The site on this target, an NmrA-like domain-containing protein from Aspergillus, posed a problem of mixed chemistry. A largely nonpolar helical face, low at its glycine and alanine residues, lay between charged side chains and beside a loop rich in aromatic rings. A binder had to cover the nonpolar surface while accommodating the polar groups around it.

Target sequence: MGAHLLTEQHLASLAAERQITYTAIREGLYSESFPVYTAWFNIHNPMYEIKIPHSGDSPGIAWVKTDDLGEATAKIIFSYVKGSGVFPWVNRVMLLSGPRAISLRETVDILGRVTGKSIKIKEISADEYAELPFKEKYWYRGAILLKDYTSCWEAFKRGEAAVVSPLLGEILDREPEDFKTTVRGLLAR

Starting sequence of the 63-residue minibinder: MDRLIKLFKKLFRVRHNNSDPEEAKKEMEDLVEDFFEENDDDDEELREAIELIVFLIVKYGPI

Backbone model:
Amino acid sequence: MGAHLLTEQHLASLAAERQITYTAIREGLYSESFPVYTAWFNIHNPMYEIKIPHSGDSPGIAWVKTDDLGEATAKIIFSYVKGSGVFPWVNRVMLLSGPRAISLRETVDILGRVTGKSIKIKEISADEYAELPFKEKYWYRGAILLKDYTSCWEAFKRGEAAVVSPLLGEILDREPEDFKTTVRGLLAR
Amino acid sequence: MDRLIKLFKKLFRVRHNNSDPEEAKKEMEDLVEDFFEENDDDDEELREAIELIVFLIVKYGPI
């Protein structure tokens, strides 16, 4: 998240100074990665309480389905490589976001509706969160990643994951899939 | 185009499913090689564009 923004700023600065043509693709957070941001909520064995270092309030996350990103990226590359005309995204930052930003509270409410459970967010401190015994296999990233994710919770509060662009839908020539539909698909697997 | 869409859907799924960037990178490289073997298309420019995007997905993709 933060690395994408810094890279985009650097490329834009170089383009302005040297008249270099560039295109940068910025992706929203994957809908399928929701467990990372909901204390590894398991839709196949749902819990009733999600302990995270965030209240769940807006602005939230413009979740985007990975398949939609894959399709759009393929179309961008095909246009770049095989297009007979002017590549339409020259000197642009292309934000491929989901169709709307939803708060972490709405995210959890959707998870509850899909799984048939009433689920609550319990806000805890970042230090308390880092000490929670997660069973996920991010062992080299798990301990460090939980601490580093303190910055992502602050980024959510600043709205950095909540930016929405119509571009993904325009490239796909359809509406991108919303978070609820993606979660229903994941559950049915 | 349809094969390319299928390739990139697989690439993004691999990146999402695999927490180890080096394992994800290797798996993606194998998918790209299979793509070009199946089509016998020797489009060097397409291969270079795909390989660049795979590099960026591995390095800068969200977890």

All structures and binding changes described here came from a predictive model, and none was measured.

The binder's first helix lay along the target's D67 to F78 stretch, its third helix met the target's I77 and V81, and the loop after its first helix approached the target's R141. Each variant was built on the incumbent, the best design up to that point, and compared with it. Substitutions always refer to the binder.

S19N with P21M was evaluated for its effect on binding, and the prediction was neutral. In the binder's loop, S19 had only grazed the target's R141, whereas N19 rested against W139 and formed backbone hydrogen bonds with R141 and G142. In the second helix, M21 lost the proline's contact with the target's R141. Gain and loss may have cancelled, and the starting design remained the incumbent.

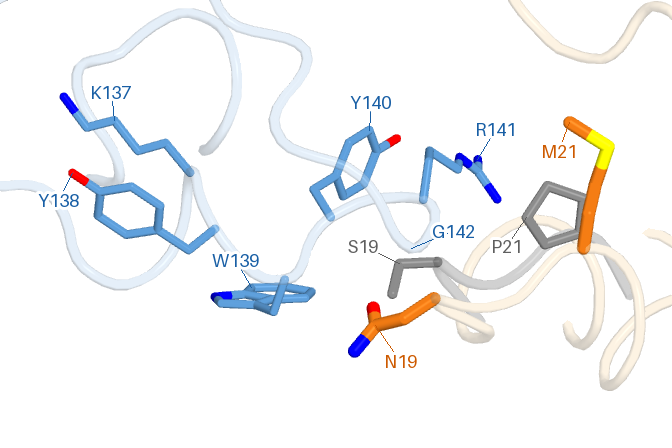
S19N and P21M near target W139, R141 and G142, with old side chains in gray, new ones in orange and target residues in blue. Each close-up shows one of several predicted models, with close polar atoms joined by dashes; the description keeps to bonds found in a majority of the models.

G61T, compared with the incumbent, produced equivalent predicted binding. Neither residue made a lasting target contact from this loop near the binder's C-terminus, so the added side chain apparently had nothing to engage. It was not kept.

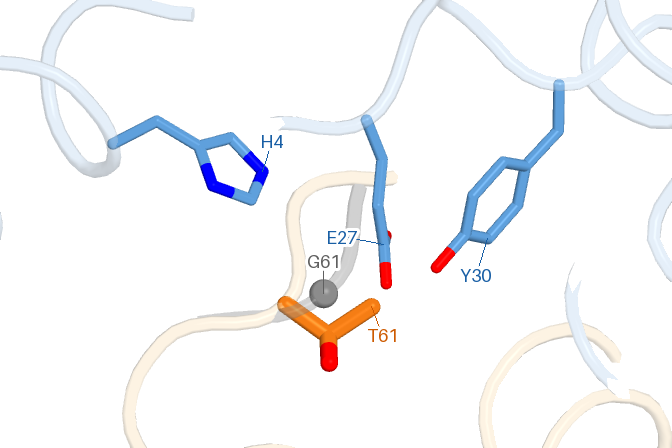
G61T with target H4, E27 and Y30.

The K9R, E45Q variant showed unchanged predicted binding. K9, in the first helix, had lain against the target's D67. Arginine added a hydrogen bond to that residue's backbone, contact with G70 and a salt bridge to E71, but also approached the target's positive R174, which may have offset these gains. In the third helix, Q45 touched the target's V81 just as glutamate had. The incumbent stood.

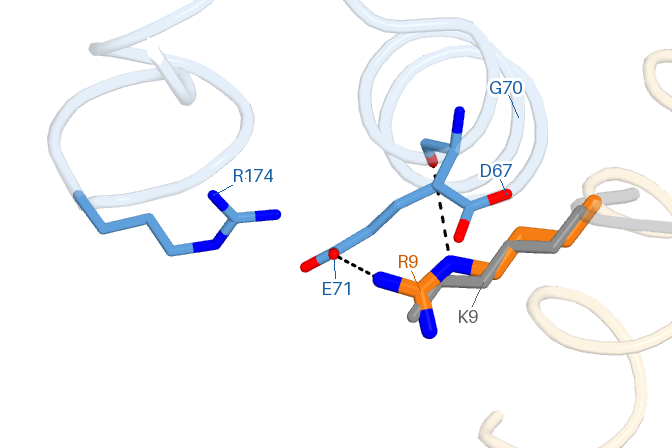
K9R among target D67, G70, E71 and R174.

For F12L with E45R, the computed call was neutral. The first-helix ring of F12 had spanned the target's E27, Y30, L69, G70 and T73, and the smaller leucine reached only L69 and G70. R45 kept the contact with the target's V81 and donated a hydrogen bond to the backbone of Y80. Either that bond compensated or the ring's extra reach was worth little. Neither substitution was retained.

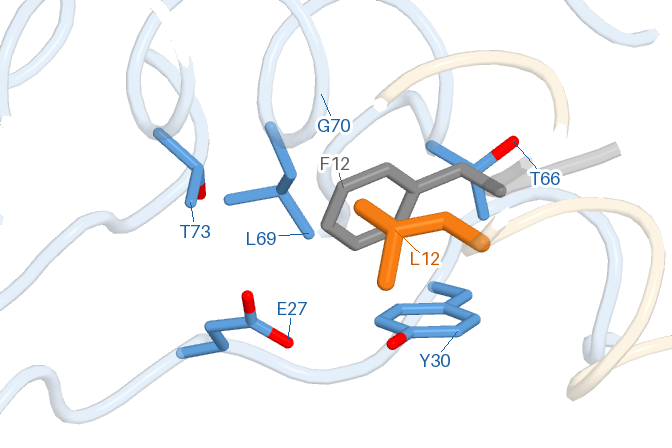
F12L beside target E27, Y30, L69, G70 and T73.

P62V gave modelled binding equivalent to the incumbent's. This proline near the binder's C-terminus had rested on the target's Y30, which valine only brushed, and the binder's H16 also lost touch with that ring. These contacts seemed to contribute little, and proline stayed.

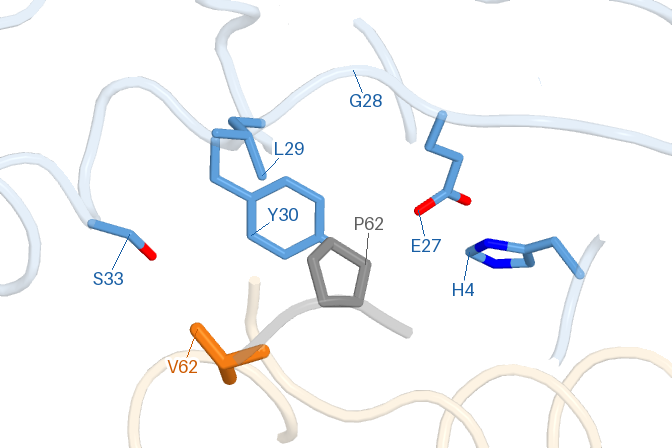
P62V near target L29, Y30 and S33.

The D41W variant showed no change in predicted binding. D41, in the loop before the third helix, had no stable partner, while tryptophan lay against the target's F78. The binder's I63 also gained the target's V36, and its H16 lost Y30. Pairing aromatic rings at this edge brought no net benefit, and the substitution was dropped.

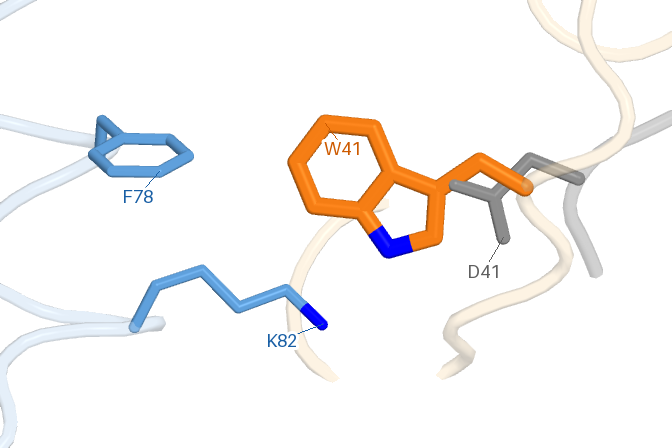
D41W with target F78 and K82.

M1W with S19I was evaluated next, and the prediction was unfavorable. The binder's N-terminal methionine had lain across the target's K75 and F78, and S19 had been at the fringe of R141. The variant could not be placed reliably on the target, so there were no new contacts to explain the loss or assign it to either substitution. Both were discarded.

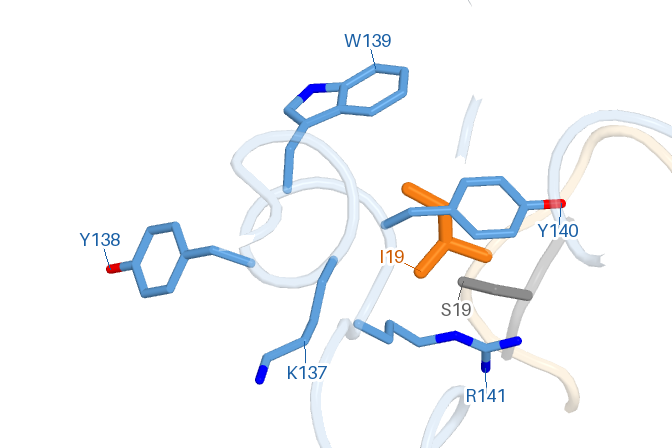
S19I near target W139, Y140 and R141.

F12Y, set against the incumbent, produced tighter predicted binding. The ring kept its contacts with the target's E27, Y30, L69 and G70, and the residue now formed hydrogen bonds with Q9, E27 and T73. Tyrosine differs from phenylalanine only by a hydroxyl, which plausibly satisfied polar groups at the rim of an otherwise nonpolar patch. Elsewhere, the binder's L56 gained the target's H10 and its H16 lost Y30. This variant became the incumbent.

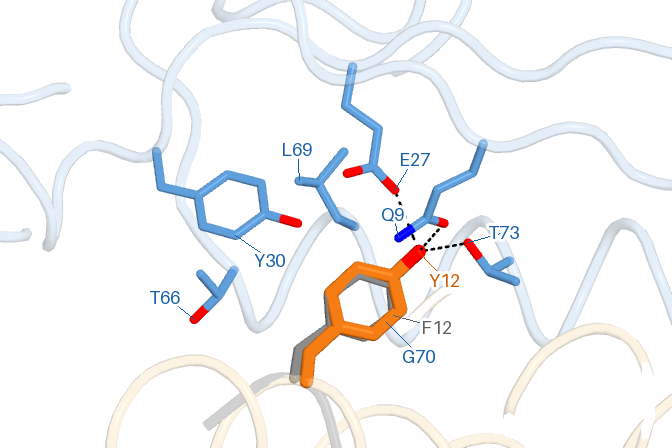
F12Y among target Q9, E27, Y30, L69, G70 and T73.

The D43E, I57M variant showed unchanged computed binding. The longer acid preserved the salt bridge from the binder's loop to the target's K82, while M57, in the third helix, gave up a faint contact with the target's Q9. The binder's R15 gained bonds to the target's E27 and Y30, its N18 bonded to R141, and its L56 lost H10. The rearrangement yielded no net gain and was not carried forward.

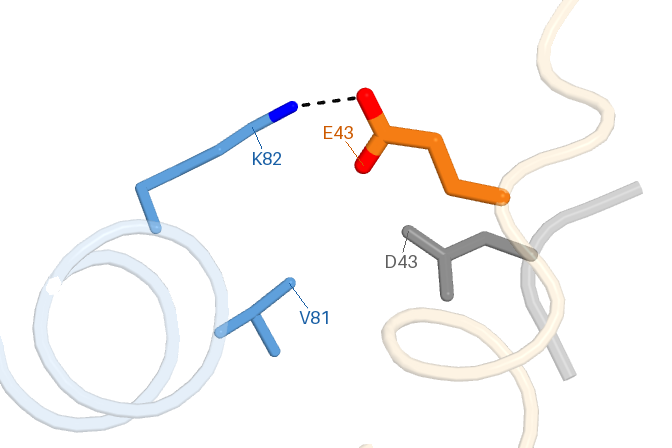
D43E beside target V81 and K82.

The prediction for I5V with S19D was neutral. Valine, though shorter than isoleucine, still reached the target's E71 and A74 from the first helix, suggesting that the extra carbon was dispensable. Position 19 exchanged contact with the target's R141 for contact with W139, and the aspartate formed no salt bridge with the arginine. The incumbent was retained.

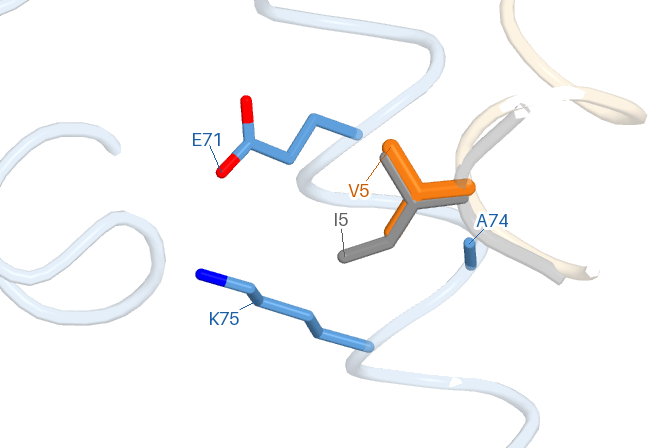
I5V with target E71, A74 and K75.

S19A produced predicted binding on a par with the incumbent's. Alanine sat against the target's W139 and Y140 instead of R141. The binder's H16 regained the target's Y30, its P62 met E27 and its L56 lost H10. The serine hydroxyl therefore seemed unnecessary in this background, but removing it offered no advantage, and serine stayed.

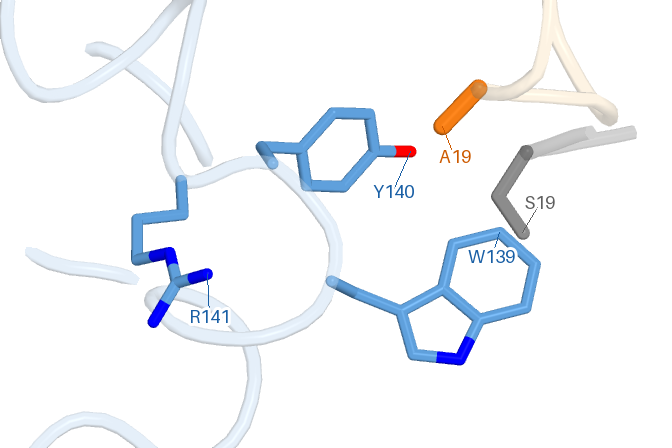
S19A near target W139, Y140 and R141.

The D43V, E45I variant showed poorer predicted binding and was set aside. Valine abolished the salt bridge to the target's K82, and isoleucine only skimmed Y80 and V81. Earlier variants had tolerated glutamate at 43 and glutamine or arginine at 45, so this edge appeared to suit polar side chains better than branched hydrocarbons. The loss could not be divided between the two substitutions.

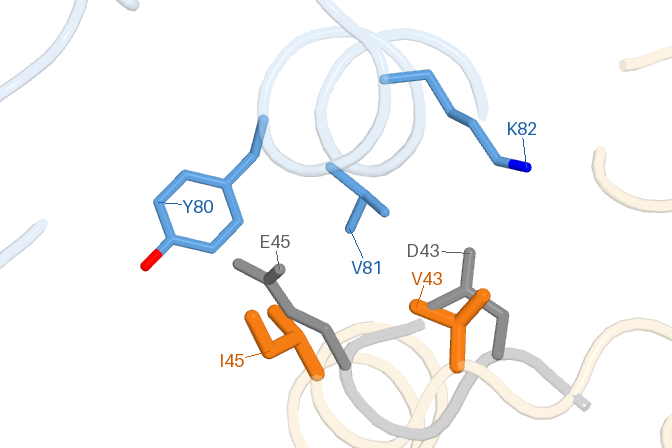
D43V and E45I beside target Y80, V81 and K82.

L4F was assessed alone, and the computed call was unfavorable. Leucine, early in the first helix, had fitted against the target's A74 and F78. Phenylalanine kept both and added I77, but the binder's M1 lost the target's K75 and its I5 lost A74. The larger, stiffer ring may have propped this end of the helix away from the surface. Leucine was kept.

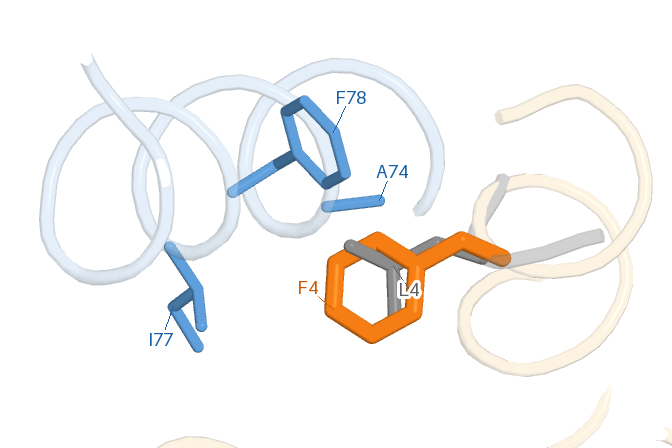
L4F against target A74, I77 and F78.

K9R, now alone on the Y12 incumbent, gave equivalent predicted binding. Where lysine had simply touched the target's D67, arginine again bonded to its backbone, reached G70 and paired with E71, while approaching R174. An added salt bridge may be worth little when it is exposed to water and has a like charge nearby. The incumbent did not change.

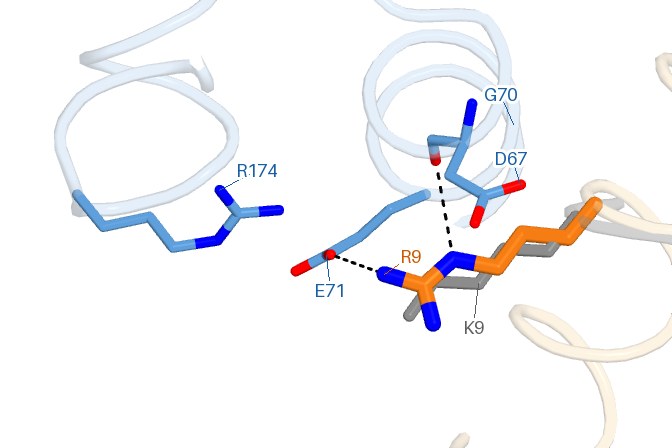
K9R with target D67, G70, E71 and R174.

The F8V, A49Q variant showed far better predicted binding. In the first helix, valine covered the same target residues as phenylalanine, G70, T73 and A74, with much less bulk. In the third helix, alanine had scarcely reached the target's I77 and V81, whereas glutamine lay against both and against Y80. The binder's K9 also gained the target's G70, its Y12 gained T66 and its R15 bonded to the backbone of R141, although P62 lost Y30.

A smaller residue may have let the first helix settle closer while a longer one filled space under the third. Neither substitution was tested alone, so the credit belonged to the pair, and both entered the new incumbent.

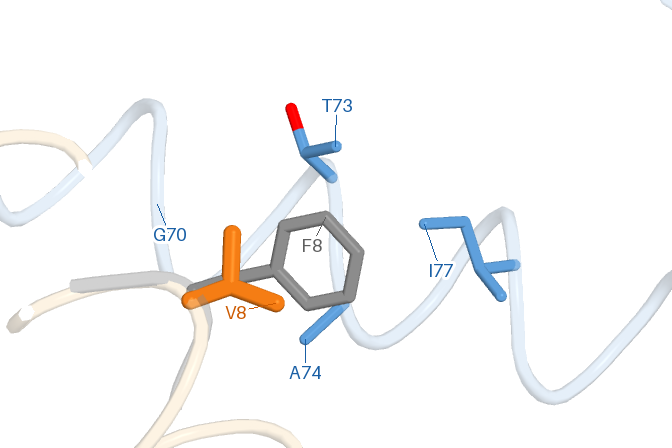
F8V facing target G70, T73, A74 and I77.

R15K with S19T was judged strongly unfavorable for predicted binding. The incumbent had held the target's loop through hydrogen bonds from R15 to the backbone of R141 and from the S19 backbone to G142. Both vanished as the binder shifted, leaving K15 on the target's Y30 and T19 just grazing Y140. The binder's Y12, H16 and P21 lost T66, R141 and G142 respectively, and new contacts from Y12 to T73 and H16 to S33 did not make up for this. Losing hold of the loop was a plausible cause, though either substitution could have been responsible. Both were rejected.

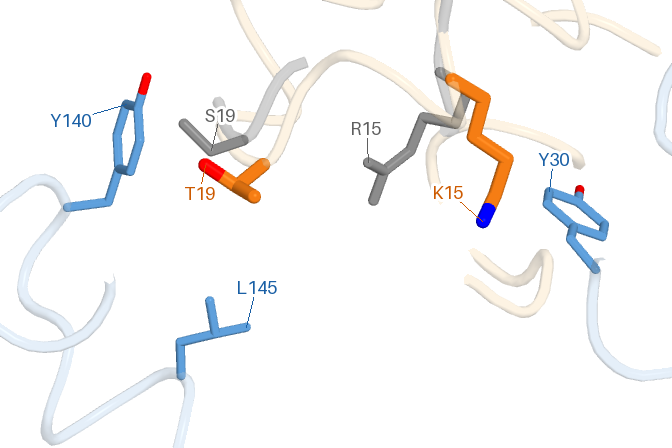
R15K and S19T near target Y30, Y140 and L145, with the old binder laid onto the new pose.

K25Y, compared with the incumbent, produced looser predicted binding and was not adopted. Neither residue at this second-helix position held a target contact. Even so, the binder's Y12 lost the target's T66, and its R15 and H16 both lost R141. The effect was presumably indirect, and the contacts did not reveal how it arose.

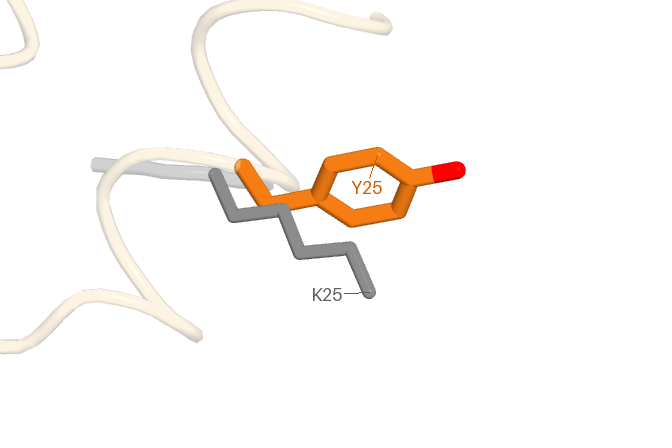
K25Y, with no target residue close enough to be drawn.

The K9R, K59A variant showed poorer modelled binding. Arginine kept the lysine's contacts with the target's D67 and G70 and again added the backbone bond, the E71 salt bridge and the approach to R174. Position 59 had no steady target partner before or after. As with K25Y, the binder lost its Y12 contact with T66 and its R15 and H16 contacts with R141. The earlier neutrality of K9R cast some suspicion on K59A, but the background had since changed, so the cause remained open. Neither was kept.

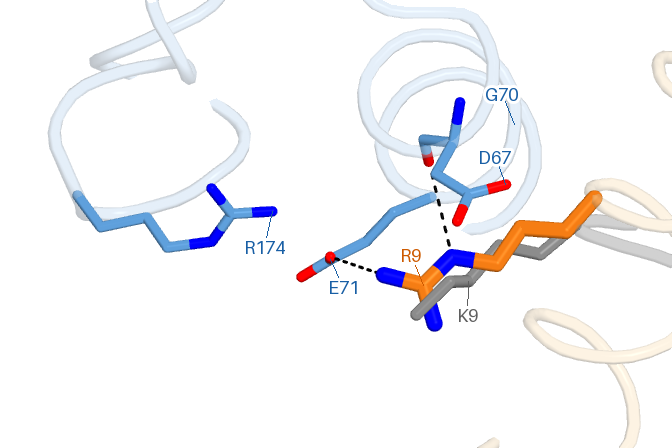
K9R beside target D67, G70, E71 and R174.

The best design overall carried F8V, F12Y and A49Q. Its predicted binding was far better than that of the starting design, and its interface was modelled with confidence.

Final sequence: MDRLIKLVKKLYRVRHNNSDPEEAKKEMEDLVEDFFEENDDDDEELREQIELIVFLIVKYGPI

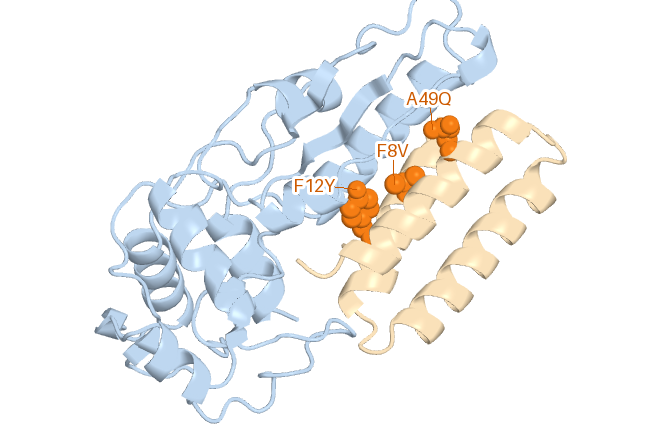
The whole final complex, with the target in pale blue, the binder in pale orange and the side chains that differ from the start as orange spheres.

The predictions favored a first helix fitted closely to the target's G70 to F78 face, with leucine at binder position 4, an aliphatic residue at 5, and a compact valine at 8 combined with glutamine at 49 reaching the target's I77, Y80 and V81. At binder position 12 they favored tyrosine, whose ring covered the target's Y30, L69 and G70 with hydrogen bonds to E27 and T73.

Around this core, the favored design held the target's R141 and G142 through binder R15, H16 and the backbone of S19, with P62 and I63 lying on the target's Y140. It paired binder R13 with the target's D67 and acids at 41 and 43 with the target's K82, although D41 had been replaceable in the starting design.

The predictions argued against a phenylalanine ring at 4, against branched hydrocarbons at 43 and 45 together, and against tyrosine at 25 despite its distance from the target. They also advised caution with beta-branched residues at 19, which appeared only in weaker variants but always alongside another substitution. Extra contacts at the rim, such as those of arginine at 9 or tryptophan at 41, brought no predicted gain on their own.